# An antibody Fv against a DUF1376 domain-containing protein

The target was a DUF1376 domain-containing protein from Gammaproteobacteria.

Target sequence: MSSVSPDALHPLPEPLTPTDCDLSTFAFMPLDVQRLLTSETWVLGSGDERAAAMTLWLASWHQVPAASVPDNDRMLAHLSQCARWDKVKAHVLRGWVKCSDGRLYHPVVAEKALESWVEKLLNAISGATGNARRWGVEVVAADRKLTQ

Starting Fv, numbered sequentially along each chain: VH: EVQLQQSGPELVQPGASVKISCKTSGYTFEKYVMHWVKQSHGKSLEWIGGIRDDSGATSYKQSFKDKATLTVDKSSSTAYMELNSLTSEDSAVYYCATNDYFYWGQGTLVTVSA VL: DILLTQSPAILSVSPGERVSFSCRASQSIGFALHWFQQRINGSPRLLIEYALLSASGIPSRFSGSGSGTDFTLTINSVESEDIADYYCQQKNSLLSTFGSGTKLEIK

Here is the predicted structure of the unmutated complex.
């Protein structure tokens, strides 16, 4: 995947999801139907490429951080469940962003992961708030950059 | 190091066809989707279509489906766009760009005149 | 098609001033918004991808913000070389669209 990046001398972006973004208890991944069906991956992809891409998105949902995968060809082949990963990987990975933690992030999956992560955090806060004045909690500022 | 070199300006008559080339160098052909974009004078940019440089698979904006034909020649690392049945509304600068839109050709001016 | 509305059409500022460009999408596109600079007679130059990420080789004075439908490109201290047209682009789908542009002028 990263073979087409300009080079490693330029600053890599920060991870697209928080380090502790763990959605392992979320059995459902939200999917925008039209966004998927009109995407480059889908419109220009073969059946094998579509299957491998979808599998990798699903696998990334339960990675920590969510929406990320290792930048390692053997691991990517395994996570994609594609026997001919070498044939599909250029298309499947075209759109994943390498970040400063060395992992690959899918921006669209990351958007959905952040939405679910905010929901997870709000449910935790609501439970604490619902125990009356347990910590004198106002709405938690932990929603700084990630809740917008 | 990566470069997209487009063919030169075209002055053509209405009803004619032109074929614009976009020769790539400095990267491995067969790893990109090449996009084609139209920019009319004083106007914004308009996506025409895209082509995979490995498989030749294409997709077009609906308004260009009968106007543009995208092809690739792997042996010369060159992508092509043919515009047919030209009218004055086709006069514009046409660009090729890589799928991330990081690399762009220099543009090809097409002028359709009576 | 996803419409991108850029405002204002023209920004006129003095060197060293901070300037912001606005782009509004007709529907939510998450972070799938990219910014380009185009100098006169030049090709578009990618500045910001995915709303927030600086492209390789772009000066640090350029930054992007926003998500969903409202996006902003900011130059924190304008230089004379920044005279150009600025365009936003959505890549929410393969069929991408561009905004109408904002022209930056230096007084």
């Amino acid at each position: 995947m990263s073979s087409v990046s300009p080079d490693a001398l330029h600053p890599l972006p920060e991870p697209l999801t928080p380090t502790d973004c763990d959605l392992s208890t979320f059995a459902f991944m939200p999917l925008d139907v039209q966004r998927l069906l009109t995407s480059e991956t889908w419109v220009l992809g073969s059946g094998d490429e579509r299957a491998a891409a979808m599998t990798l998105w699903l696998a990334s949902w339960h990675q920590v951080p969510a929406a990320s995968v290792p930048d390692n060809d053997r691991m990517l082949a395994h996570l994609s469940q594609c026997a001919r990963w070498d044939k599909v990987k250029a298309h499947v990975l075209r759109g994943w962003v390498k970040c400063s933690d060395g992992r690959l992030y899918h921006p669209v999956v990351a958007e959905k992961a952040l939405e679910s992560w905010v929901e997870k955090l709000l449910n935790a806060i609501s439970g604490a708030t619902g125990n009356a004045r347990r910590w004198g909690v106002e709405v938690v500022a932990a929603d700084r950059k990630l809740t917008q | 190091e990566v470069q997209l070199q487009q063919s030169g300006p075209e002055l053509v008559q209405p009803g004619a066809s032109v074929k614009i080339s976009c020769k790539t160098s400095g990267y491995t052909f067969e790893k990109y989707v090449m996009h084609w974009v139209k920019q009319s004078h004083g106007k914004s940019l308009e996506w025409i279509g895209g082509i995979r440089d490995d498989s030749g698979a294409t997709s077009y904006k609906q308004s260009f489906k009968d106007k543009a034909t995208l092809t690739v020649d792997k042996s010369s690392s060159t992508a092509y766009m043919e515009l047919n049945s030209l009218t004055s509304e086709d006069s514009a600068v046409y660009y090729c760009a890589t799928n991330d839109y990081f690399y762009w050709g220099q543009g090809t001016l097409v002028t359709v005149s009576a | 098609d996803i419409l991108l509305t850029q405002s204002p059409a023209i920004l006129s500022v003095s060197p060293g001033e901070r300037v912001s460009f606005s782009c509004r999408a007709s529907q939510s596109i998450g972070f799938a918004l990219h910014w380009f600079q185009q100098r006169i007679n030049g090709s578009p130059r990618l500045l910001i991808e995915y709303a927030l990420l600086s492209a390789s080789g772009i000066p640090s004075r350029f930054s992007g913000s926003g998500s969903g439908t409202d996006f902003t490109l900011t130059i924190n201290s304008v230089e004379s070389e920044d005279i150009a047209d600025y365009y936003c682009q959505q890549k929410n789908s393969l069929l991408s669209t561009f905004g109408s542009g904002t022209k930056l002028e230096i007084k």

All structures and effects came from computational prediction, and none was measured.

## Around target Arg94 and Glu111

Trial 1 changed heavy-chain Asn99 to Tyr and light-chain Gly30 to Leu, Tyr50 to Ile and Ser93 to Thr. These mutations were expected to weaken the complex relative to the parent, the best design so far. The pose shifted, and Leu30 settled against target Pro107, Val108 and Glu111. However, Ile50 no longer packed on target Pro107, and Tyr99 gave up Asn99's contact with target Arg94.

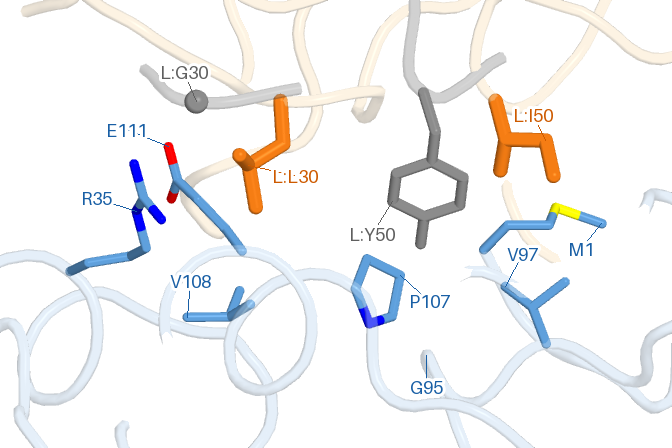
Light-chain Gly30 to Leu and Tyr50 to Ile near target Val97, Pro107 and Glu111, with old side chains gray, new ones orange and target residues blue. The close-ups each come from a single predicted structure, whose polar contacts are dashed; the text follows the consensus of the predictions, so the two can differ.

Trial 2 combined heavy-chain Lys31 to Tyr and Asn99 to Trp with light-chain Asn92 to Gln and Leu94 to Thr. Against the parent, it lost heavily on predicted affinity. The original residues had engaged target Arg94, Arg35 and the Thr38–Leu44 stretch, but the variant could not be placed reliably, leaving the cause unknown.

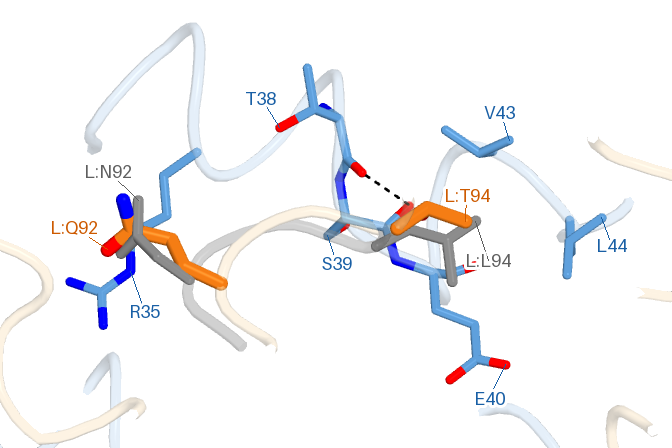
Light-chain Leu94 to Thr and Asn92 to Gln near target Arg35, Thr38, Val43 and Leu44.

In trial 3, heavy-chain Val33 to Leu, Ala57 to Phe and Asn99 to Asp produced much looser predicted binding. Again, no trustworthy arrangement emerged. Val33 had nestled against target Glu40, Leu44 and Arg94, so a larger residue may have crowded that site.

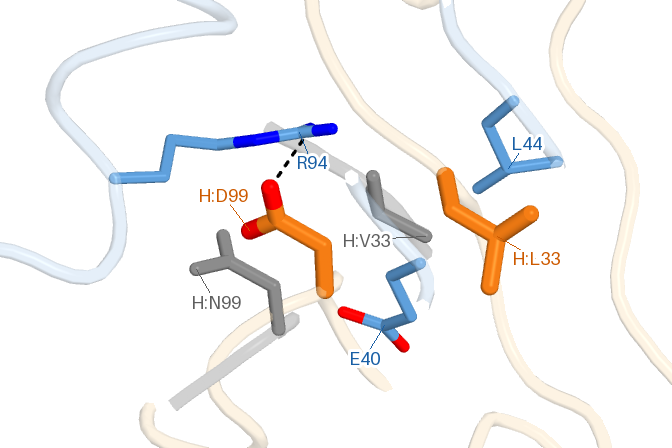
Heavy-chain Val33 to Leu and Asn99 to Asp near target Glu40, Leu44 and Arg94.

Under trial 4's mutations, heavy-chain Lys31 to Glu and light-chain Gly30 to Glu and Ser93 to Thr, the modelled interaction was strongly disfavoured. The binding geometry was uncertain. Gly30 had grazed target Glu111, making repulsion between glutamates one possible cause.

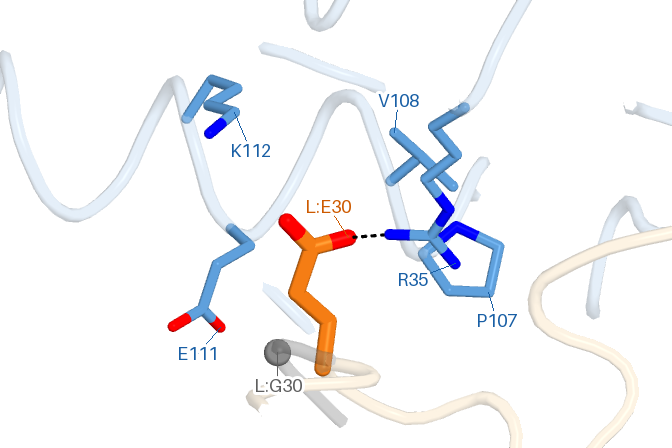
Light-chain Gly30 to Glu near target Arg35, Glu111 and Lys112.

## CDR-H1 and CDR-L1

Checked in silico, trial 5's heavy-chain Val33 to Pro and light-chain Ile29 to Val looked like a large downgrade. Pro33 kept valine's packing partners, and Val29 kept the backbone hydrogen bond to target Arg35. The contacts did not explain the loss.

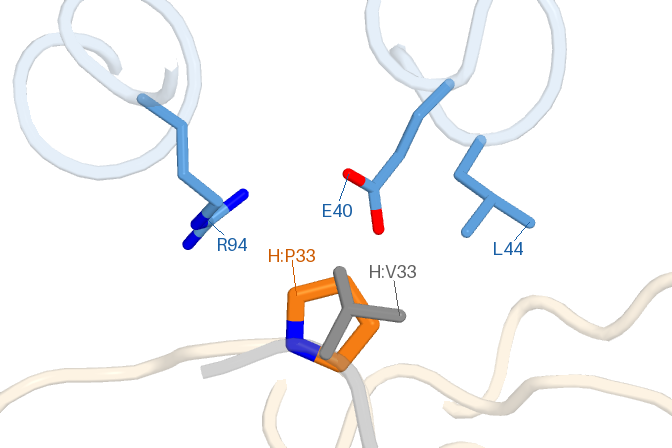
Heavy-chain Val33 to Pro near target Glu40, Leu44 and Arg94.

Trial 6 changed heavy-chain Lys31 to Arg, Ser59 to Ala and Asn99 to Lys, plus light-chain Gly30 to Asp. The set was expected to weaken the complex greatly. Arg31 added packing on target Ala90, but Lys99 left target Arg94 and found no stable partner. Asp30 formed salt bridges with target Arg35 and Lys112 while approaching the acidic Asp32, Glu111 and Glu115, which may have offset the attraction.

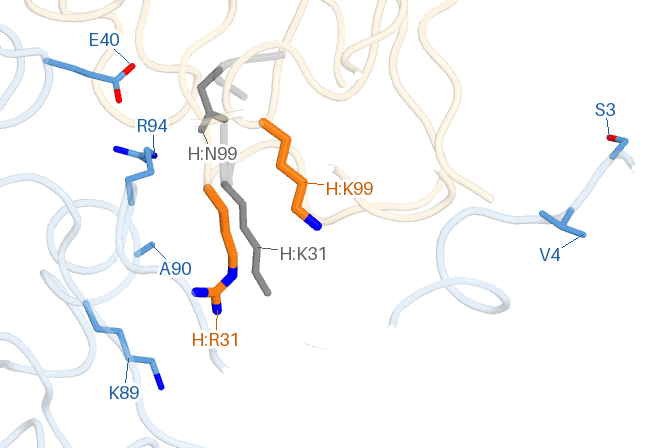
Heavy-chain Lys31 to Arg and Asn99 to Lys near target Glu40, Ala90 and Arg94.

## CDR-L3 and target Arg35 to Leu44

Trial 7's variant, light-chain Asn92 to Thr and Ser93 to Thr, fell far behind the parent on predicted affinity. Thr92 packed on target Arg35 without asparagine's hydrogen bond, while Thr93 stayed on target Thr38. The pose shifted, and light-chain Phe31 lost its backbone hydrogen bond to target Glu111, suggesting effects beyond the mutated loop.

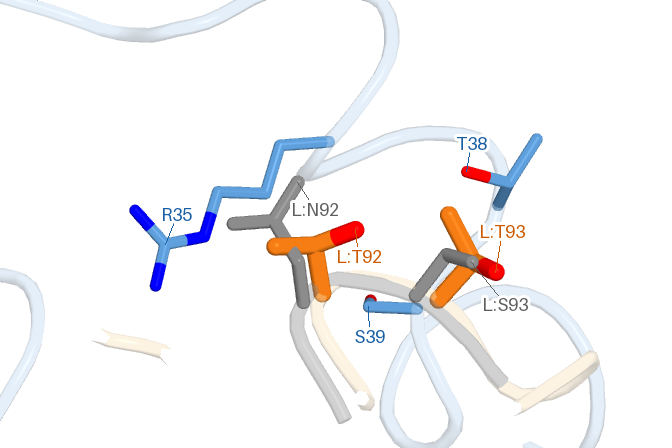
Light-chain Asn92 to Thr and Ser93 to Thr near target Arg35, Thr38 and Ser39.

In trial 8, heavy-chain Val33 to Pro and Ala57 to Tyr, with light-chain Ser93 to Val and Leu94 to Met, gave far looser computed binding. Met94 preserved leucine's contacts, and Tyr57 reached target Leu44 and Gly45. However, Pro33 lost target Glu40, Val93 traded target Thr38 for Arg35, and the light-chain backbone bond to Glu111 disappeared again.

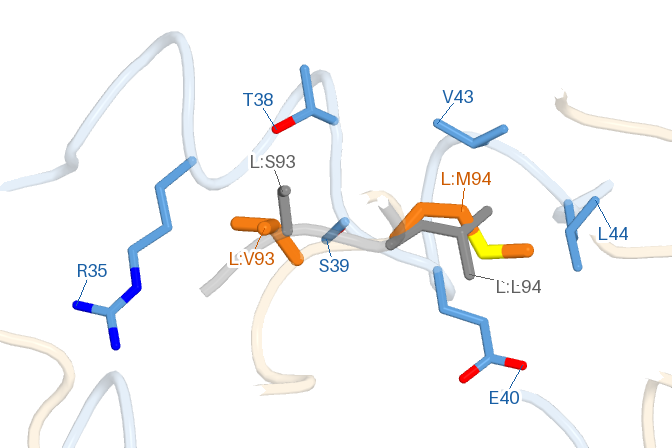
Light-chain Leu94 to Met and Ser93 to Val near target Arg35, Thr38, Val43 and Leu44.

With trial 9's light-chain Tyr50 to Phe, Ser93 to Arg and Leu94 to Tyr, the interaction was predicted to be much less favourable. Phe50 and Tyr94 retained their predecessors' contacts. Arg93 moved off target Thr38 onto Gln34 and Arg35, where neighbouring positive charges may have been costly.

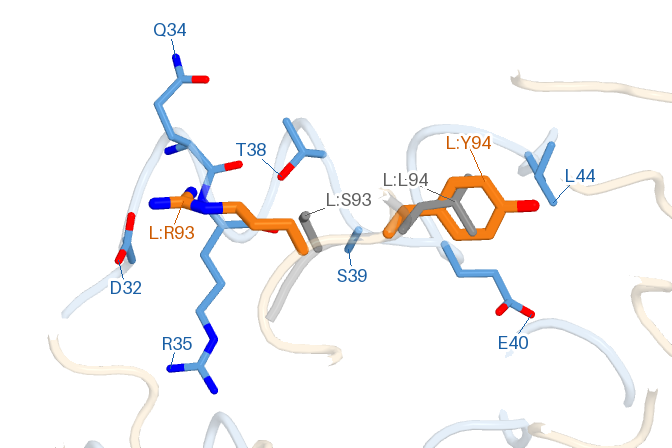
Light-chain Leu94 to Tyr and Ser93 to Arg near target Gln34, Arg35, Thr38 and Leu44.

## The target's Glu40 and Arg94

Trial 10 tested heavy-chain Tyr32 to Asp and Asn99 to Ser with light-chain Asn92 to Tyr. In silico it looked like an upgrade, and it became the parent. Tyr32 had only brushed target Arg94, whereas Asp32 formed a salt bridge with it. Ser99 kept its packing on Arg94 and added a hydrogen bond to target Glu40. Tyr92 lay against target Arg35 without a hydrogen bond, so that bond was apparently dispensable here. The new heavy-chain polar pairings plausibly helped, though neither was tested alone.

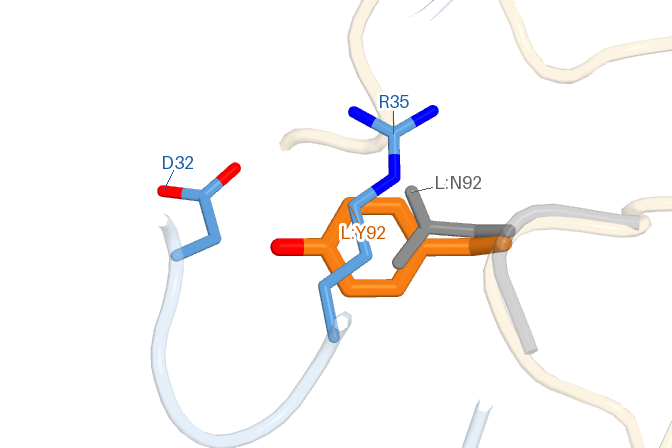
Light-chain Asn92 to Tyr near target Asp32 and Arg35.

## The light chain's hydrophobic contacts

Trial 11 changed light-chain Leu53 to Ile and Leu94 to Ile. The pair was expected to strengthen the complex and was carried forward. Leu53 had rested on target Leu16, and Ile53 also reached Pro13. Ile94 kept the backbone hydrogen bond with target Thr38 and the packing on Glu40, Val43 and Leu44. Elsewhere, heavy-chain His35 gained a hydrogen bond to target Glu40. Different branching may have improved the fit without adding bulk.

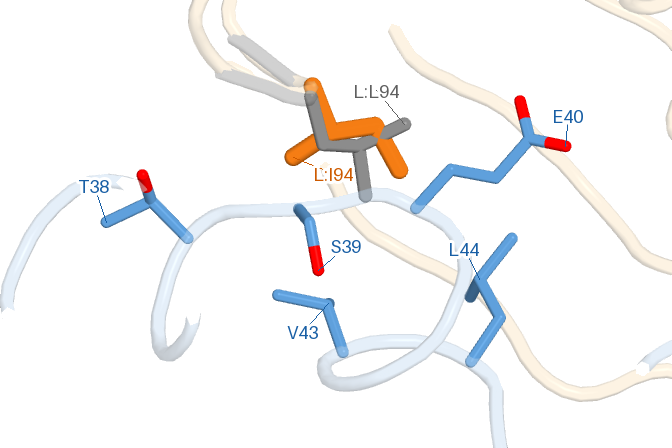
Light-chain Leu94 to Ile near target Thr38, Glu40, Val43 and Leu44.

Trial 12 introduced light-chain Phe31 to Trp, Ala32 to Ser, Leu52 to Phe and Ser93 to Thr. It beat the parent on predicted affinity and replaced it, with a shifted pose. Phe31 had packed only on target Glu111. Trp31 kept the backbone bond there and spread across Leu16, Pro107, Ala110 and Leu114, a nonpolar surface suited to its larger ring. Phe52 reached target Leu16, which Leu52 had not, and Ser32 hydrogen-bonded to target Arg35. Thr93, also present in earlier unsuccessful variants, simply stayed on target Thr38.

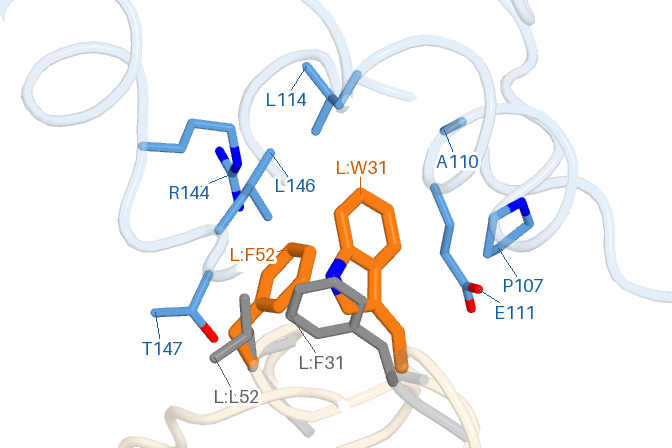
Light-chain Phe31 to Trp and Leu52 to Phe, shown with target Pro107, Ala110, Glu111 and Leu114.

## CDR-H2 and the light-chain rim

In trial 13, heavy-chain Val33 to Ala, Arg52 to Lys and Ser59 to Ala, with light-chain Tyr92 to Ser, produced looser predicted binding. Lys52 kept the salt bridge with target Glu49 but lost arginine's hydrogen bonds to His91 and the Leu44 backbone. Ala33 only skimmed target Glu40 and Leu44, where valine had packed. Either loss could have contributed.

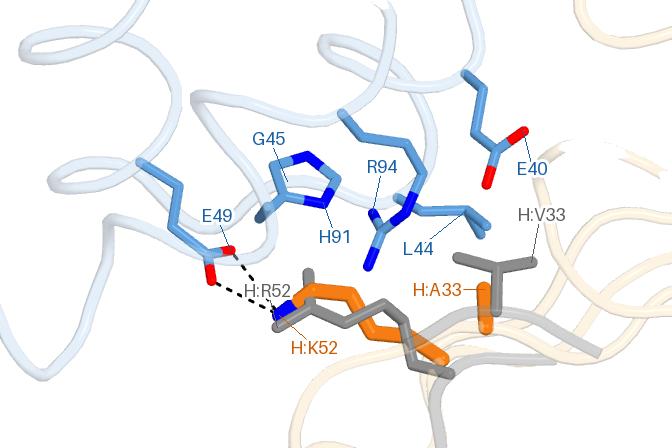
Heavy-chain Arg52 to Lys and Val33 to Ala near target Glu40, Leu44, Glu49 and His91.

Under trial 14's light-chain Gly30 to Asp and Phe52 to Tyr, the modelled interaction was strongly disfavoured. Asp30 gained a salt bridge with target Arg35 but again sat near Glu111, and light-chain Ile29 lost its backbone bond to Arg35. The more polar Tyr52 kept only slight contact with target Leu16.

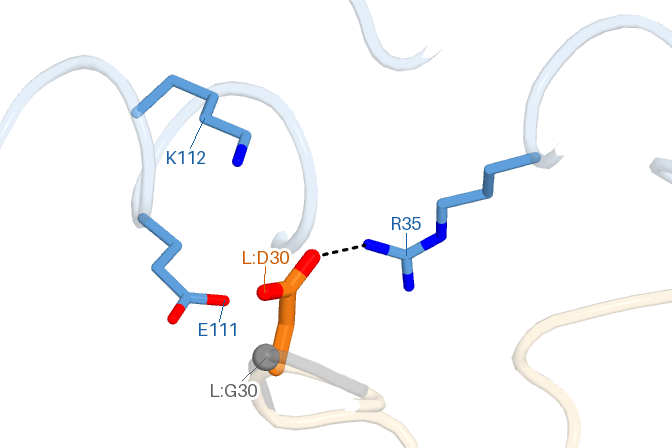
Light-chain Gly30 to Asp near target Arg35, Glu111 and Lys112.

## The whole interface

The best design came from trial 12 and carried the mutations of trials 10, 11 and 12. Its modelled interface was confident, and its predicted binding was far better than that of the starting design.

Final sequence: VH: EVQLQQSGPELVQPGASVKISCKTSGYTFEKDVMHWVKQSHGKSLEWIGGIRDDSGATSYKQSFKDKATLTVDKSSSTAYMELNSLTSEDSAVYYCATSDYFYWGQGTLVTVSA VL: DILLTQSPAILSVSPGERVSFSCRASQSIGWSLHWFQQRINGSPRLLIEYAFISASGIPSRFSGSGSGTDFTLTINSVESEDIADYYCQQKYTILSTFGSGTKLEIK

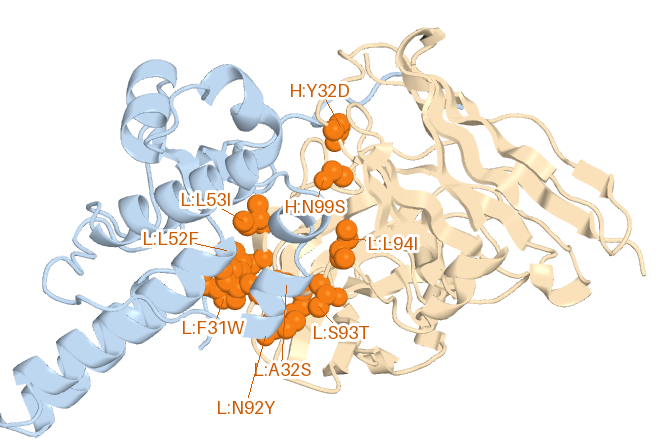
The final complex, with the target pale blue, the binder pale orange and side chains that differ from the start as orange spheres.

Because mutations came in groups, each preference was an inference. On the heavy chain, the predictions favoured an acidic Asp32 facing target Arg94 and a small, polar Ser99 between target Arg94 and Glu40. They also favoured keeping Val33 against target Glu40 and Leu44, and Arg52 to combine a salt bridge to Glu49 with hydrogen bonds.

On the light chain, they favoured aromatic Trp31 and Phe52 with aliphatic Ile53 over the nonpolar surface around target Leu16. Ser32 and Tyr92 suited target Arg35, and Ile94 suited Val43 and Leu44 while keeping its backbone bond to Thr38.

The predictions argued against bulky or charged residues at heavy-chain 99, against Ala, Leu or Pro at heavy-chain 33, and against replacing light-chain Gly30, especially with an acidic side chain beside target Glu111.